Client: The target is an anti-sigma factor from Mesorhizobium sp.

Target sequence: MWVAGVIRPVLAQALQTVESGKEIELAGISDRFRAIATFRNDKQDLCREFEVDSQDRSTAMSVACRSGDEWRVSFAVVAPGDAGGYAPASSTEALDAYLSAIEAGAPMSAEEEVKALDEIRQKDRK

Starting minibinder: NSLEFEFVRLAGTITVIIYFYDENGDEVDYMTIVVPRDGGDEEEEEEEALRRARLILSILLNV

In silico complex, binder last:
Amino acid sequence: MWVAGVIRPVLAQALQTVESGKEIELAGISDRFRAIATFRNDKQDLCREFEVDSQDRSTAMSVACRSGDEWRVSFAVVAPGDAGGYAPASSTEALDAYLSAIEAGAPMSAEEEVKALDEIRQKDRK
Amino acid sequence: NSLEFEFVRLAGTITVIIYFYDENGDEVDYMTIVVPRDGGDEEEEEEEALRRARLILSILLNV
């Protein structure tokens, strides 16, 4: 059964823990996750920009926002890769245009981000 | 649950809009994926864009 827009659990864990500017190898798979920035949208939802590099598939640059207790993916663009017809500037332009369209707030400072992620993890503790 | 796809062509890119429907046929969400255009005729281009969009979905979602 497919759950509309809801991110994979392994990515949700990364979104709740990885600081912007940091990269990890995702647990149980060979994909790499890189957090890019954290911001709030015009509804004050917590959103994060991130990149997933899947060596045997593709690289996606994406945005997920918190809705209730779930992360939902709303946008992705093919990031610059080994065989893409994309220049790096084109991927950045598409993402920037999307962020502008949703009226993304200014990126959070590291301190603001840590507090926001701590709050989410406290809510999600089992 | 089902998906529907819409294609919007721009210079150098094609935007795939993915609409998510529940078991009752009601739209519950949508998502946008931007991919490069590879050329070919319209049908070939849409098939390739769909292929790339589905790959991105598998990376981000369990589909």
């Amino acid at each position: 059964m497919w759950v509309a827009g809801v991110i994979r659990p392994v990515l949700a864990q990364a979104l709740q823990t990885v600081e912007s500017g940091k990269e990890i190898e995702l647990a149980g798979i060979s994909d790499r996750f890189r957090a890019i920035a954290t911001f709030r949208n015009d509804k004050q939802d917590l959103c994060r920009e991130f990149e997933v590099d899947s060596q045997d598939r593709s690289t996606a640059m994406s945005v997920a926002c918190r809705s209730g207790d779930e992360w939902r993916v709303s946008f992705a663009v093919v990031a610059p890769g080994d065989a893409g017809g994309y220049a790096p500037a084109s991927s950045t332009e598409a993402l920037d245009a999307y962020l502008s369209a949703i009226e993304a707030g200014a990126p959070m400072s590291a301190e603001e981000e840590v507090k926001a992620l701590d709050e989410i993890r406290q809510k999600d503790r089992k | 649950n089902s998906l529907e796809f819409e294609f919007v062509r721009l210079a150098g890119t094609i935007t795939v809009i993915i609409y998510f429907y529940d078991e009752n046929g009601d739209e519950v969400d949508y998502m946008t994926i931007v991919v490069p255009r590879d050329g070919g005729d319209e049908e070939e281009e849409e098939e390739e864009a769909l292929r790339r969009a589905r790959l991105i979905l598998s990376i981000l979602l369990n589909v």

Consultant: All the structures and binding effects here are predictions from computer-modelled interfaces, not measurements.

Client: The first binder mutant is Met31Leu/Pro36Tyr/Leu61Asp. Met31 touches target Val73 and Ser74, Pro36 target Val78, and Leu61 target Gly5 and Val73. Is binding impaired?

Consultant: Yes, it's predicted to be impaired, so the starting design stays. The mutant has no reliable modelled position on the target, so its contacts can't explain why. A charged aspartate beside a nonpolar patch may be costly, but any of the swaps could be responsible.

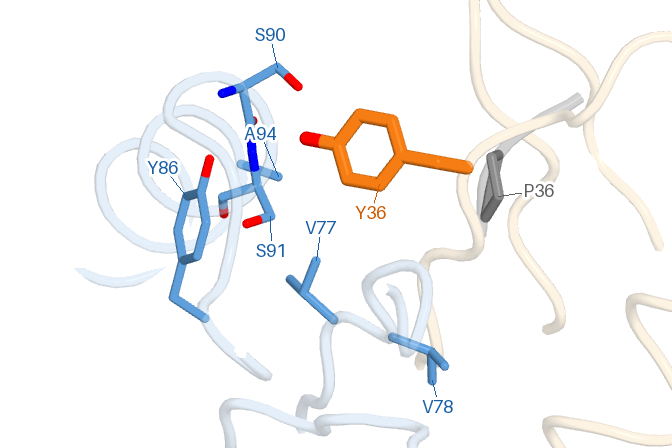
Pro36Tyr near target Val77, Val78 and Tyr86, with the old side chain gray, the new one orange and target residues blue. The close-ups each come from a single predicted structure, whose polar contacts are dashed; the discussion ignores those that don't recur across predictions.

Client: Binder Leu61 sits in the tail after the helix, against target Gly5 and Val73. Is it correct that Leu61Trp outperforms the starting design?

Consultant: No, predicted performance is on par, and leucine stays. Tryptophan touches target Ala4 and Gly5 and hydrogen-bonds to the backbone of target Val73. Losses elsewhere, including binder Leu3's contact with target Trp2, may offset the gains.

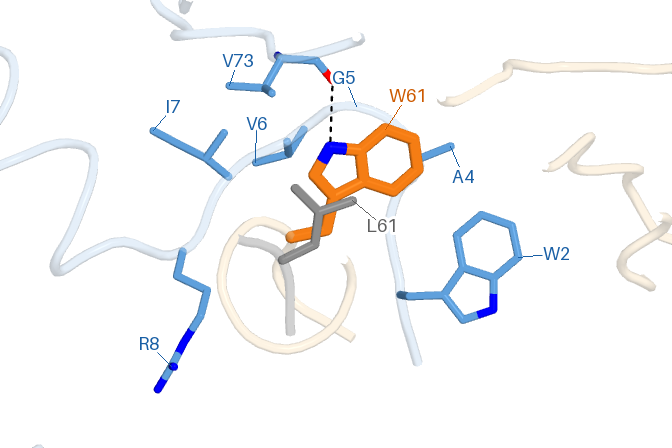
Leu61Trp with target Ala4, Gly5 and Val73.

Client: Phe20, on the binder's second strand, meets target Trp2 and Ala4. Does Phe20Tyr bind more poorly, as my colleague thinks?

Consultant: No, predicted binding is comparable, and the swap isn't kept. Tyrosine still meets target Ala4 but leaves Trp2, so the added hydroxyl seems to offer no net benefit.

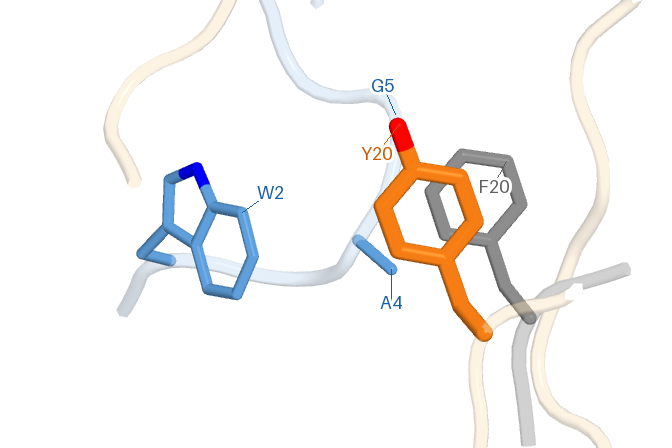
Phe20Tyr with target Trp2, Ala4 and Gly5.

Client: Val34, on the binder's third strand, touches target Phe75, Val77 and Ala94, and its backbone hydrogen-bonds to target Ala76 and Val78. Does Val34Trp tend to improve or spoil binding?

Consultant: It tends to spoil it in the predictions, so valine stays. Tryptophan reaches the same side chains, but the backbone bond to target Val78 goes, as does binder Val35's contact there. The bulky ring probably pries the paired strands apart at that end.

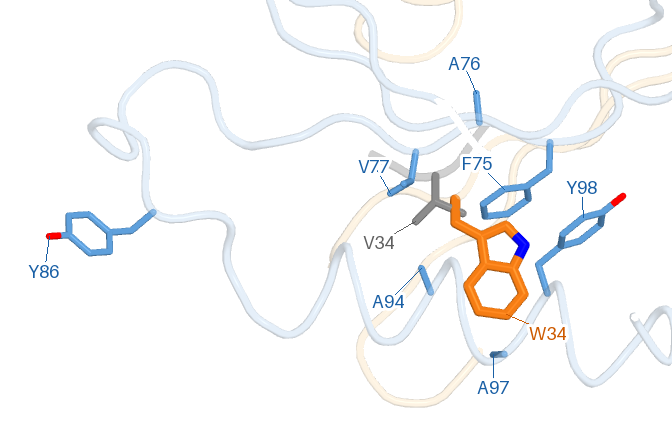
Val34Trp with target Phe75, Ala76, Val77 and Ala94.

Client: At that same site, does Val34Leu show enhanced affinity?

Consultant: No, expected affinity is comparable, and valine remains. Leucine keeps the backbone bonds and touches target Phe75 and Val77, though no longer Ala94. A modest increase in size apparently fits without disturbing the strand pairing.

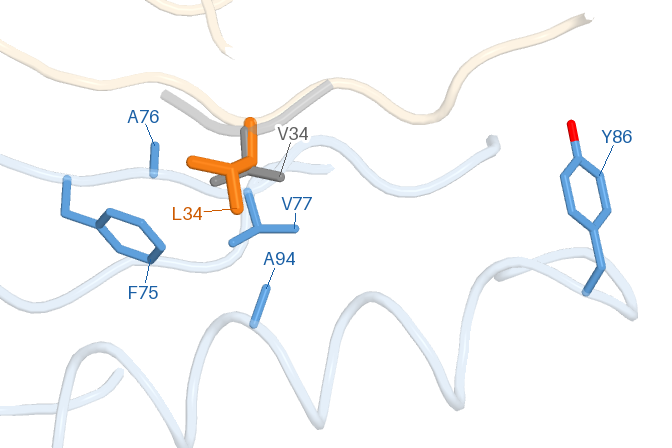
Val34Leu with target Phe75, Val77 and Ala94.

Client: The binder's C-terminal Val63 rests against target Trp2. Would Val63Asn make the binder better?

Consultant: Probably, yes. The predicted gain is large, making this the best design so far. Asparagine touches target Met1 and Trp2 and hydrogen-bonds to Met1's backbone. Binder Asn1 now touches that methionine too, while binder Leu57 lies against target Trp2 and bonds to it through its own backbone. I infer that a small polar side chain suits the exposed backbone here and helps the target's N-terminus settle against the binder.

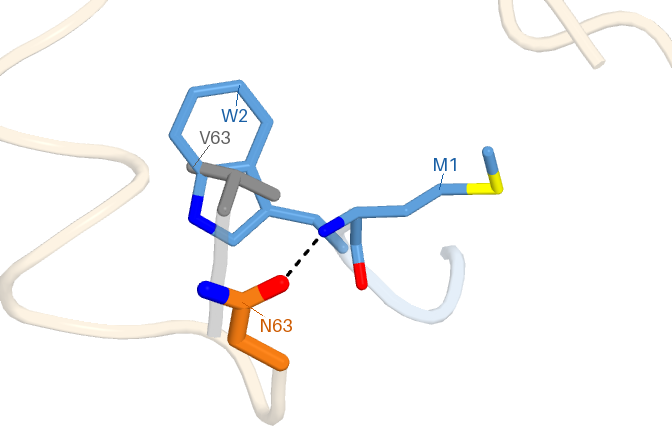
Val63Asn with target Met1 and Trp2, the old binder laid onto the new pose.

Client: Ile56, in the binder's helix, touches target Ala60 and Val78. With Asn63 in place, is binding impaired by Ile56Val?

Consultant: No, it's predicted to be preserved, though the swap isn't adopted. The shorter valine keeps target Ala60 and loses Val78, suggesting that isoleucine's extra methyl group contributes little.

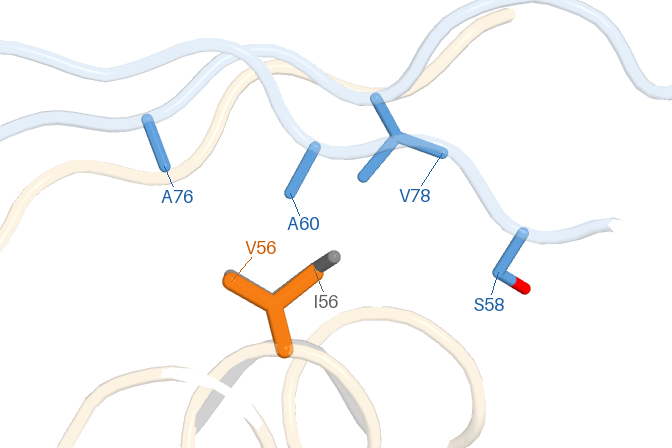
Ile56Val with target Ala60 and Val78.

Client: Next is Asp29Glu/Ser58Lys/Leu60Ile. Asp29 touches target Ala4 and forms a salt bridge with target Arg72. Ser58 hydrogen-bonds to target Arg57. Leu60 touches target Phe50 and pairs its backbone with target Arg8. Is it correct that this mutant outperforms the best design so far?

Consultant: No, it's predicted to underperform and is set aside. Glu29 keeps the salt bridge, while Lys58 gives up target Arg57 for a backbone bond to target Arg8. Ile60 keeps its backbone bond but trades target Phe50 for Leu11 and Val73. Binder Asn62 also loses its bond to target Val3. Lysine near arginines, or altered packing at position 60, could be the cost.

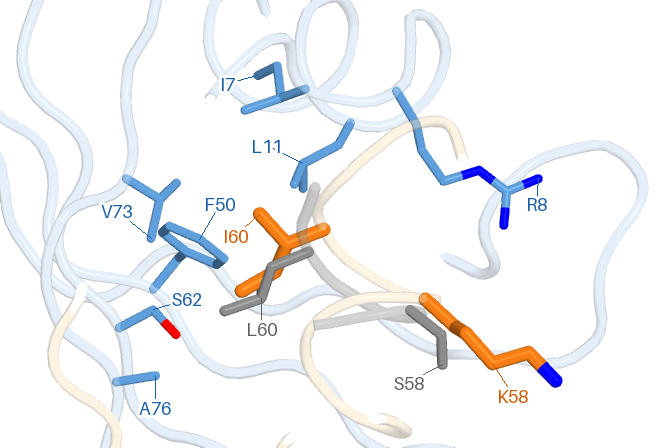
Leu60Ile and Ser58Lys with target Arg8, Leu11, Phe50 and Val73.

Client: In Asn1Asp/Phe20Tyr/Thr32Leu, the old residues touch target Met1, Ala4 and Phe75, respectively, and Thr32's backbone pairs with target Ser74 and Ala76. My colleague expects poorer binding. Is that so?

Consultant: Yes, the prediction agrees, so none of these is kept. Asp1 makes a backbone bond with target Met1, Tyr20 adds target Trp2 and Gly5, and Leu32 adds target Tyr98. However, binder Asp29 loses its salt bridge and binder Leu3 leaves target Trp2. Those losses may outweigh the gains, though I can't assign them to one swap.

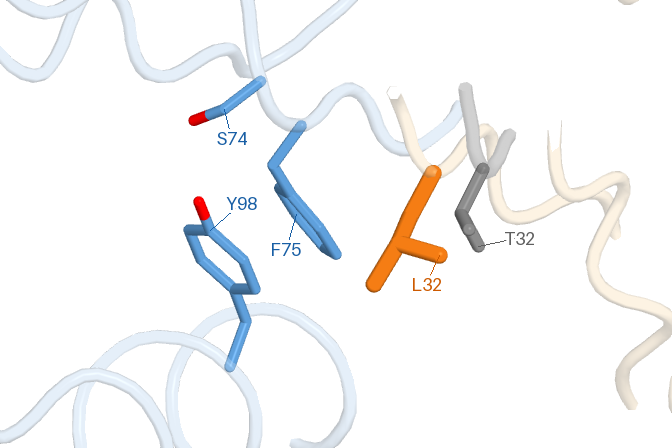
Thr32Leu with target Ser74, Phe75 and Tyr98.

Client: Does Met31Leu/Thr32Ile/Asn63Val tend to improve or spoil binding? Met31 currently touches target Ser74, Thr32 target Phe75, and Asn63 target Met1 and Trp2.

Consultant: It's predicted to spoil it badly and is dropped. Leu31 adds target Val73 and Phe75, and Ile32 reaches target Tyr98. But Val63 loses target Met1, and the bonds from binder Leu57 to target Trp2 and binder Asn62 to target Val3 disappear. Undoing Val63Asn is the likeliest cause, since that swap alone has a large effect.

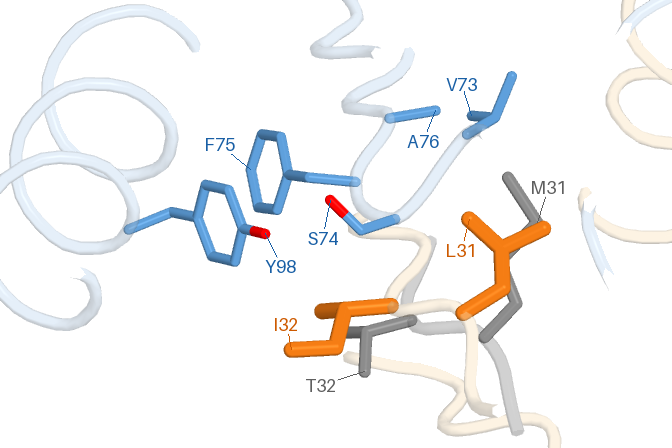
Thr32Ile and Met31Leu with target Val73, Phe75 and Tyr98.

Client: Now Thr32Ile/Arg52Gln/Asn62Glu. Thr32 meets target Phe75, and Arg52, in the helix, only grazes target Val78. Asn62 touches target Val6 and Pro9, with backbone bonds to target Val3 and Val6. Is affinity enhanced?

Consultant: Yes, predicted affinity is enhanced, and all three swaps carry forward. Ile32 keeps the strand pairing and adds target Tyr98. Gln52 stays marginal, and Glu62 retains the backbone bonds. Binder Met31, Leu60 and Leu61 all gain contact with target Val73, although binder Asn63 loses its hydrogen bond to target Met1. Nonpolar isoleucine plausibly suits its aromatic neighbors better than threonine does, but no mutant isolates that swap.

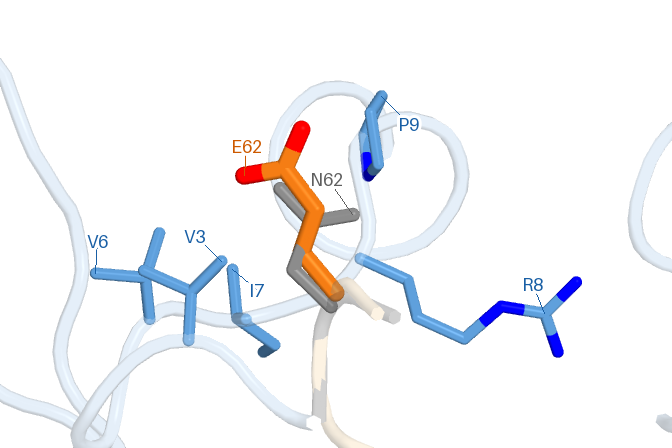
Asn62Glu with target Val3, Val6, Arg8 and Pro9.

Client: Would Val34Gln/Arg54Tyr/Ser58Ile make the binder better? Val34 sits against target Phe75, Val77 and Ala94. Arg54 and Ser58 just brush target Trp2, and Ser58 also target Arg8.

Consultant: Probably not; it looks far worse in the predictions and isn't kept. Gln34 retains the backbone bonds but loses target Ala94, Tyr54 meets target Trp2, and Ile58 remains peripheral. Binder Ile32 loses target Tyr98, and binder Val35 loses target Val78. I suspect the polar amide at position 34 fits this hydrophobic patch poorly, though the other swaps may contribute.

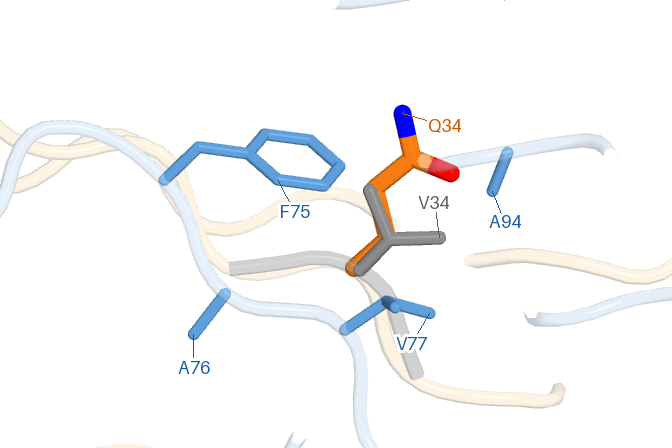
Val34Gln with target Phe75, Val77 and Ala94.

Client: Is binding impaired by Leu57Trp/Ile59Tyr/Glu62Met? Leu57 holds target Trp2, Ile59 touches target Val52 and Ser54, and Glu62 touches target Pro9 while bonding to target Val3 and Val6.

Consultant: Yes, modelled binding is severely impaired, so the best design so far stands. Trp57 spreads over target Trp2, Val3 and Ala4, and Tyr59 hydrogen-bonds to target Asp31 and Arg8. Met62, however, loses the backbone bonds and hardly meets the target. The larger rings may displace the target's N-terminal loop, or methionine may suit the tail poorly.

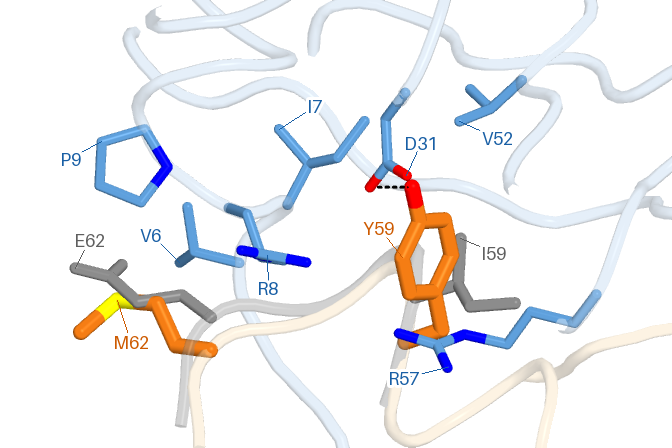
Ile59Tyr and Glu62Met with target Val6, Arg8, Pro9, Asp31 and Val52.

Client: Consider Asn1Ser/Gly12Tyr/Ile33Val. Asn1 touches target Met1, Gly12 is in a loop with no lasting target contact, and Ile33, on the third strand, skims target Ala76 and Val78. Is it correct that this outperforms the best design so far?

Consultant: Correct, it's predicted to outperform it, and these swaps carry forward. Ser1 only grazes target Met1, Val33 skims target Ala76, and Tyr12 finds no consistent partner on the target. Binder Leu60 gains target Val52, but the contacts don't really explain the improvement.

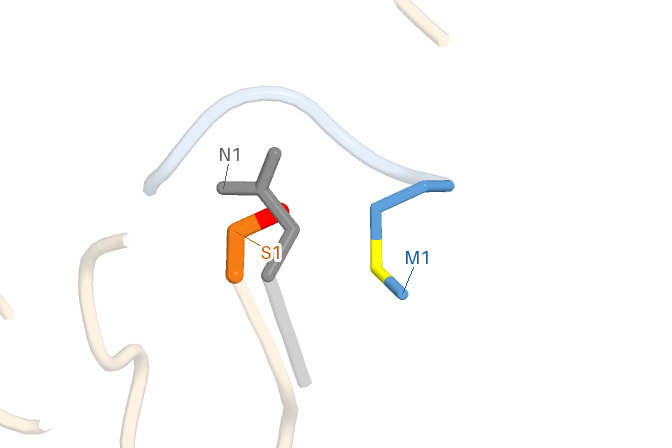
Asn1Ser with target Met1.

Client: For Leu3Phe/Asp29Leu/Ser58Glu, Leu3 on the first strand touches target Trp2, Asp29 pairs with target Arg72, and Ser58 brushes target Trp2 and Arg8. Is my colleague right to expect poorer binding?

Consultant: Yes, predicted binding is far poorer, and the mutant is dropped. Phe3 and Glu58 both touch target Trp2, but binder Leu57's hydrogen bond to it goes. Leu29 meets target Ala4 and, being uncharged, cannot form the salt bridge. Losing these polar links is a plausible cause.

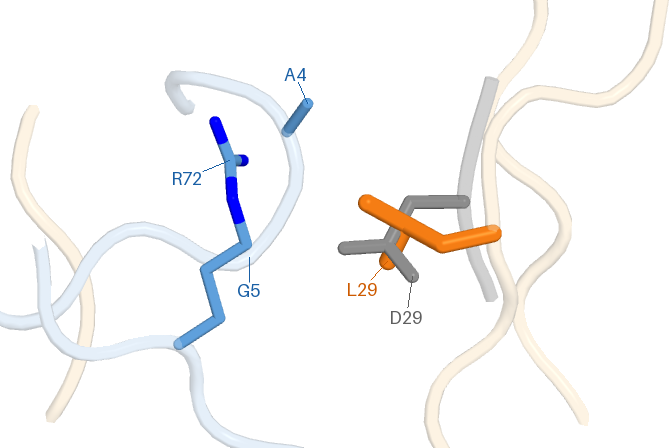
Asp29Leu with target Ala4, Gly5 and Arg72.

Client: Glu42, in the binder's helix, has no persistent contact with the target. Does Glu42Lys tend to improve or spoil binding?

Consultant: It seems to do neither in the predictions, so glutamate stays. Lysine is also away from the interface, which probably explains why the charge reversal is tolerated, even though binder Ile59's backbone bond to target Arg8 drops out.

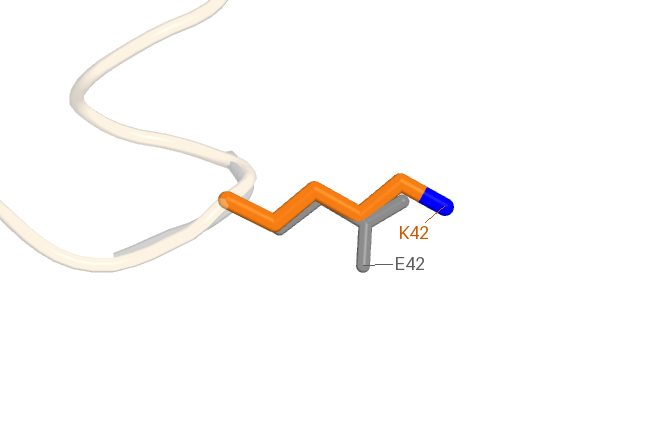
Glu42Lys, with no target residue close enough to be drawn.

Client: Which design is best overall?

Consultant: The one combining Val63Asn, Thr32Ile/Arg52Gln/Asn62Glu and Asn1Ser/Gly12Tyr/Ile33Val. It's predicted to bind far better than the start, with a confidently modelled interface.

Final sequence: SSLEFEFVRLAYTITVIIYFYDENGDEVDYMIVVVPRDGGDEEEEEEEALRQARLILSILLEN

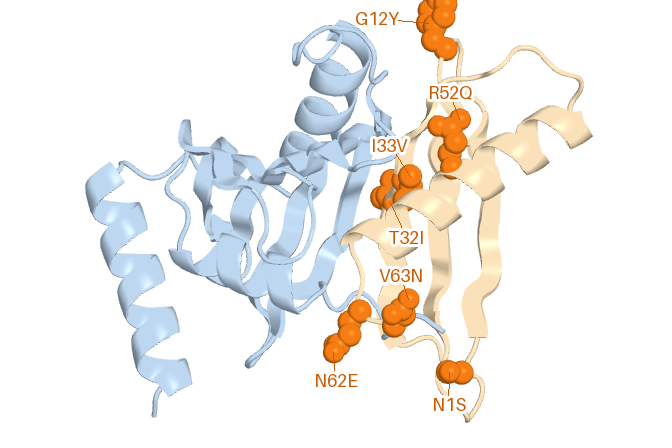
The whole final complex, target pale blue and binder pale orange, with side chains that differ from the start as orange spheres.

Client: What does this target want from a binder?

Consultant: The predictions favor a binder strand whose positions 32 and 34 pair backbones with target Ser74, Ala76 and Val78. Valine or leucine suits position 34, against target Phe75 and Val77. Isoleucine at 32 reaches target Tyr98, although that contact alone doesn't ensure a gain. An acidic residue at 29 supplies the salt bridge to target Arg72.

They also favor holding the target's N-terminal loop. Binder Leu3, Leu57 and Leu61 gather around target Trp2, while positions 60 and 62 bond to the loop's backbone and Leu60 rests on target Phe50, Val52 and Val73. Asparagine in place of valine at binder position 63 is the clearest individual gain.

The predictions argue against tryptophan at 34 and valine at 63. Less certainly, because those swaps come in groups, they disfavor a polar residue at 34, loss of the charge at 29, and large rings at 57 and 59. Added nonpolar contact seldom seems to compensate for broken backbone pairing or a lost salt bridge.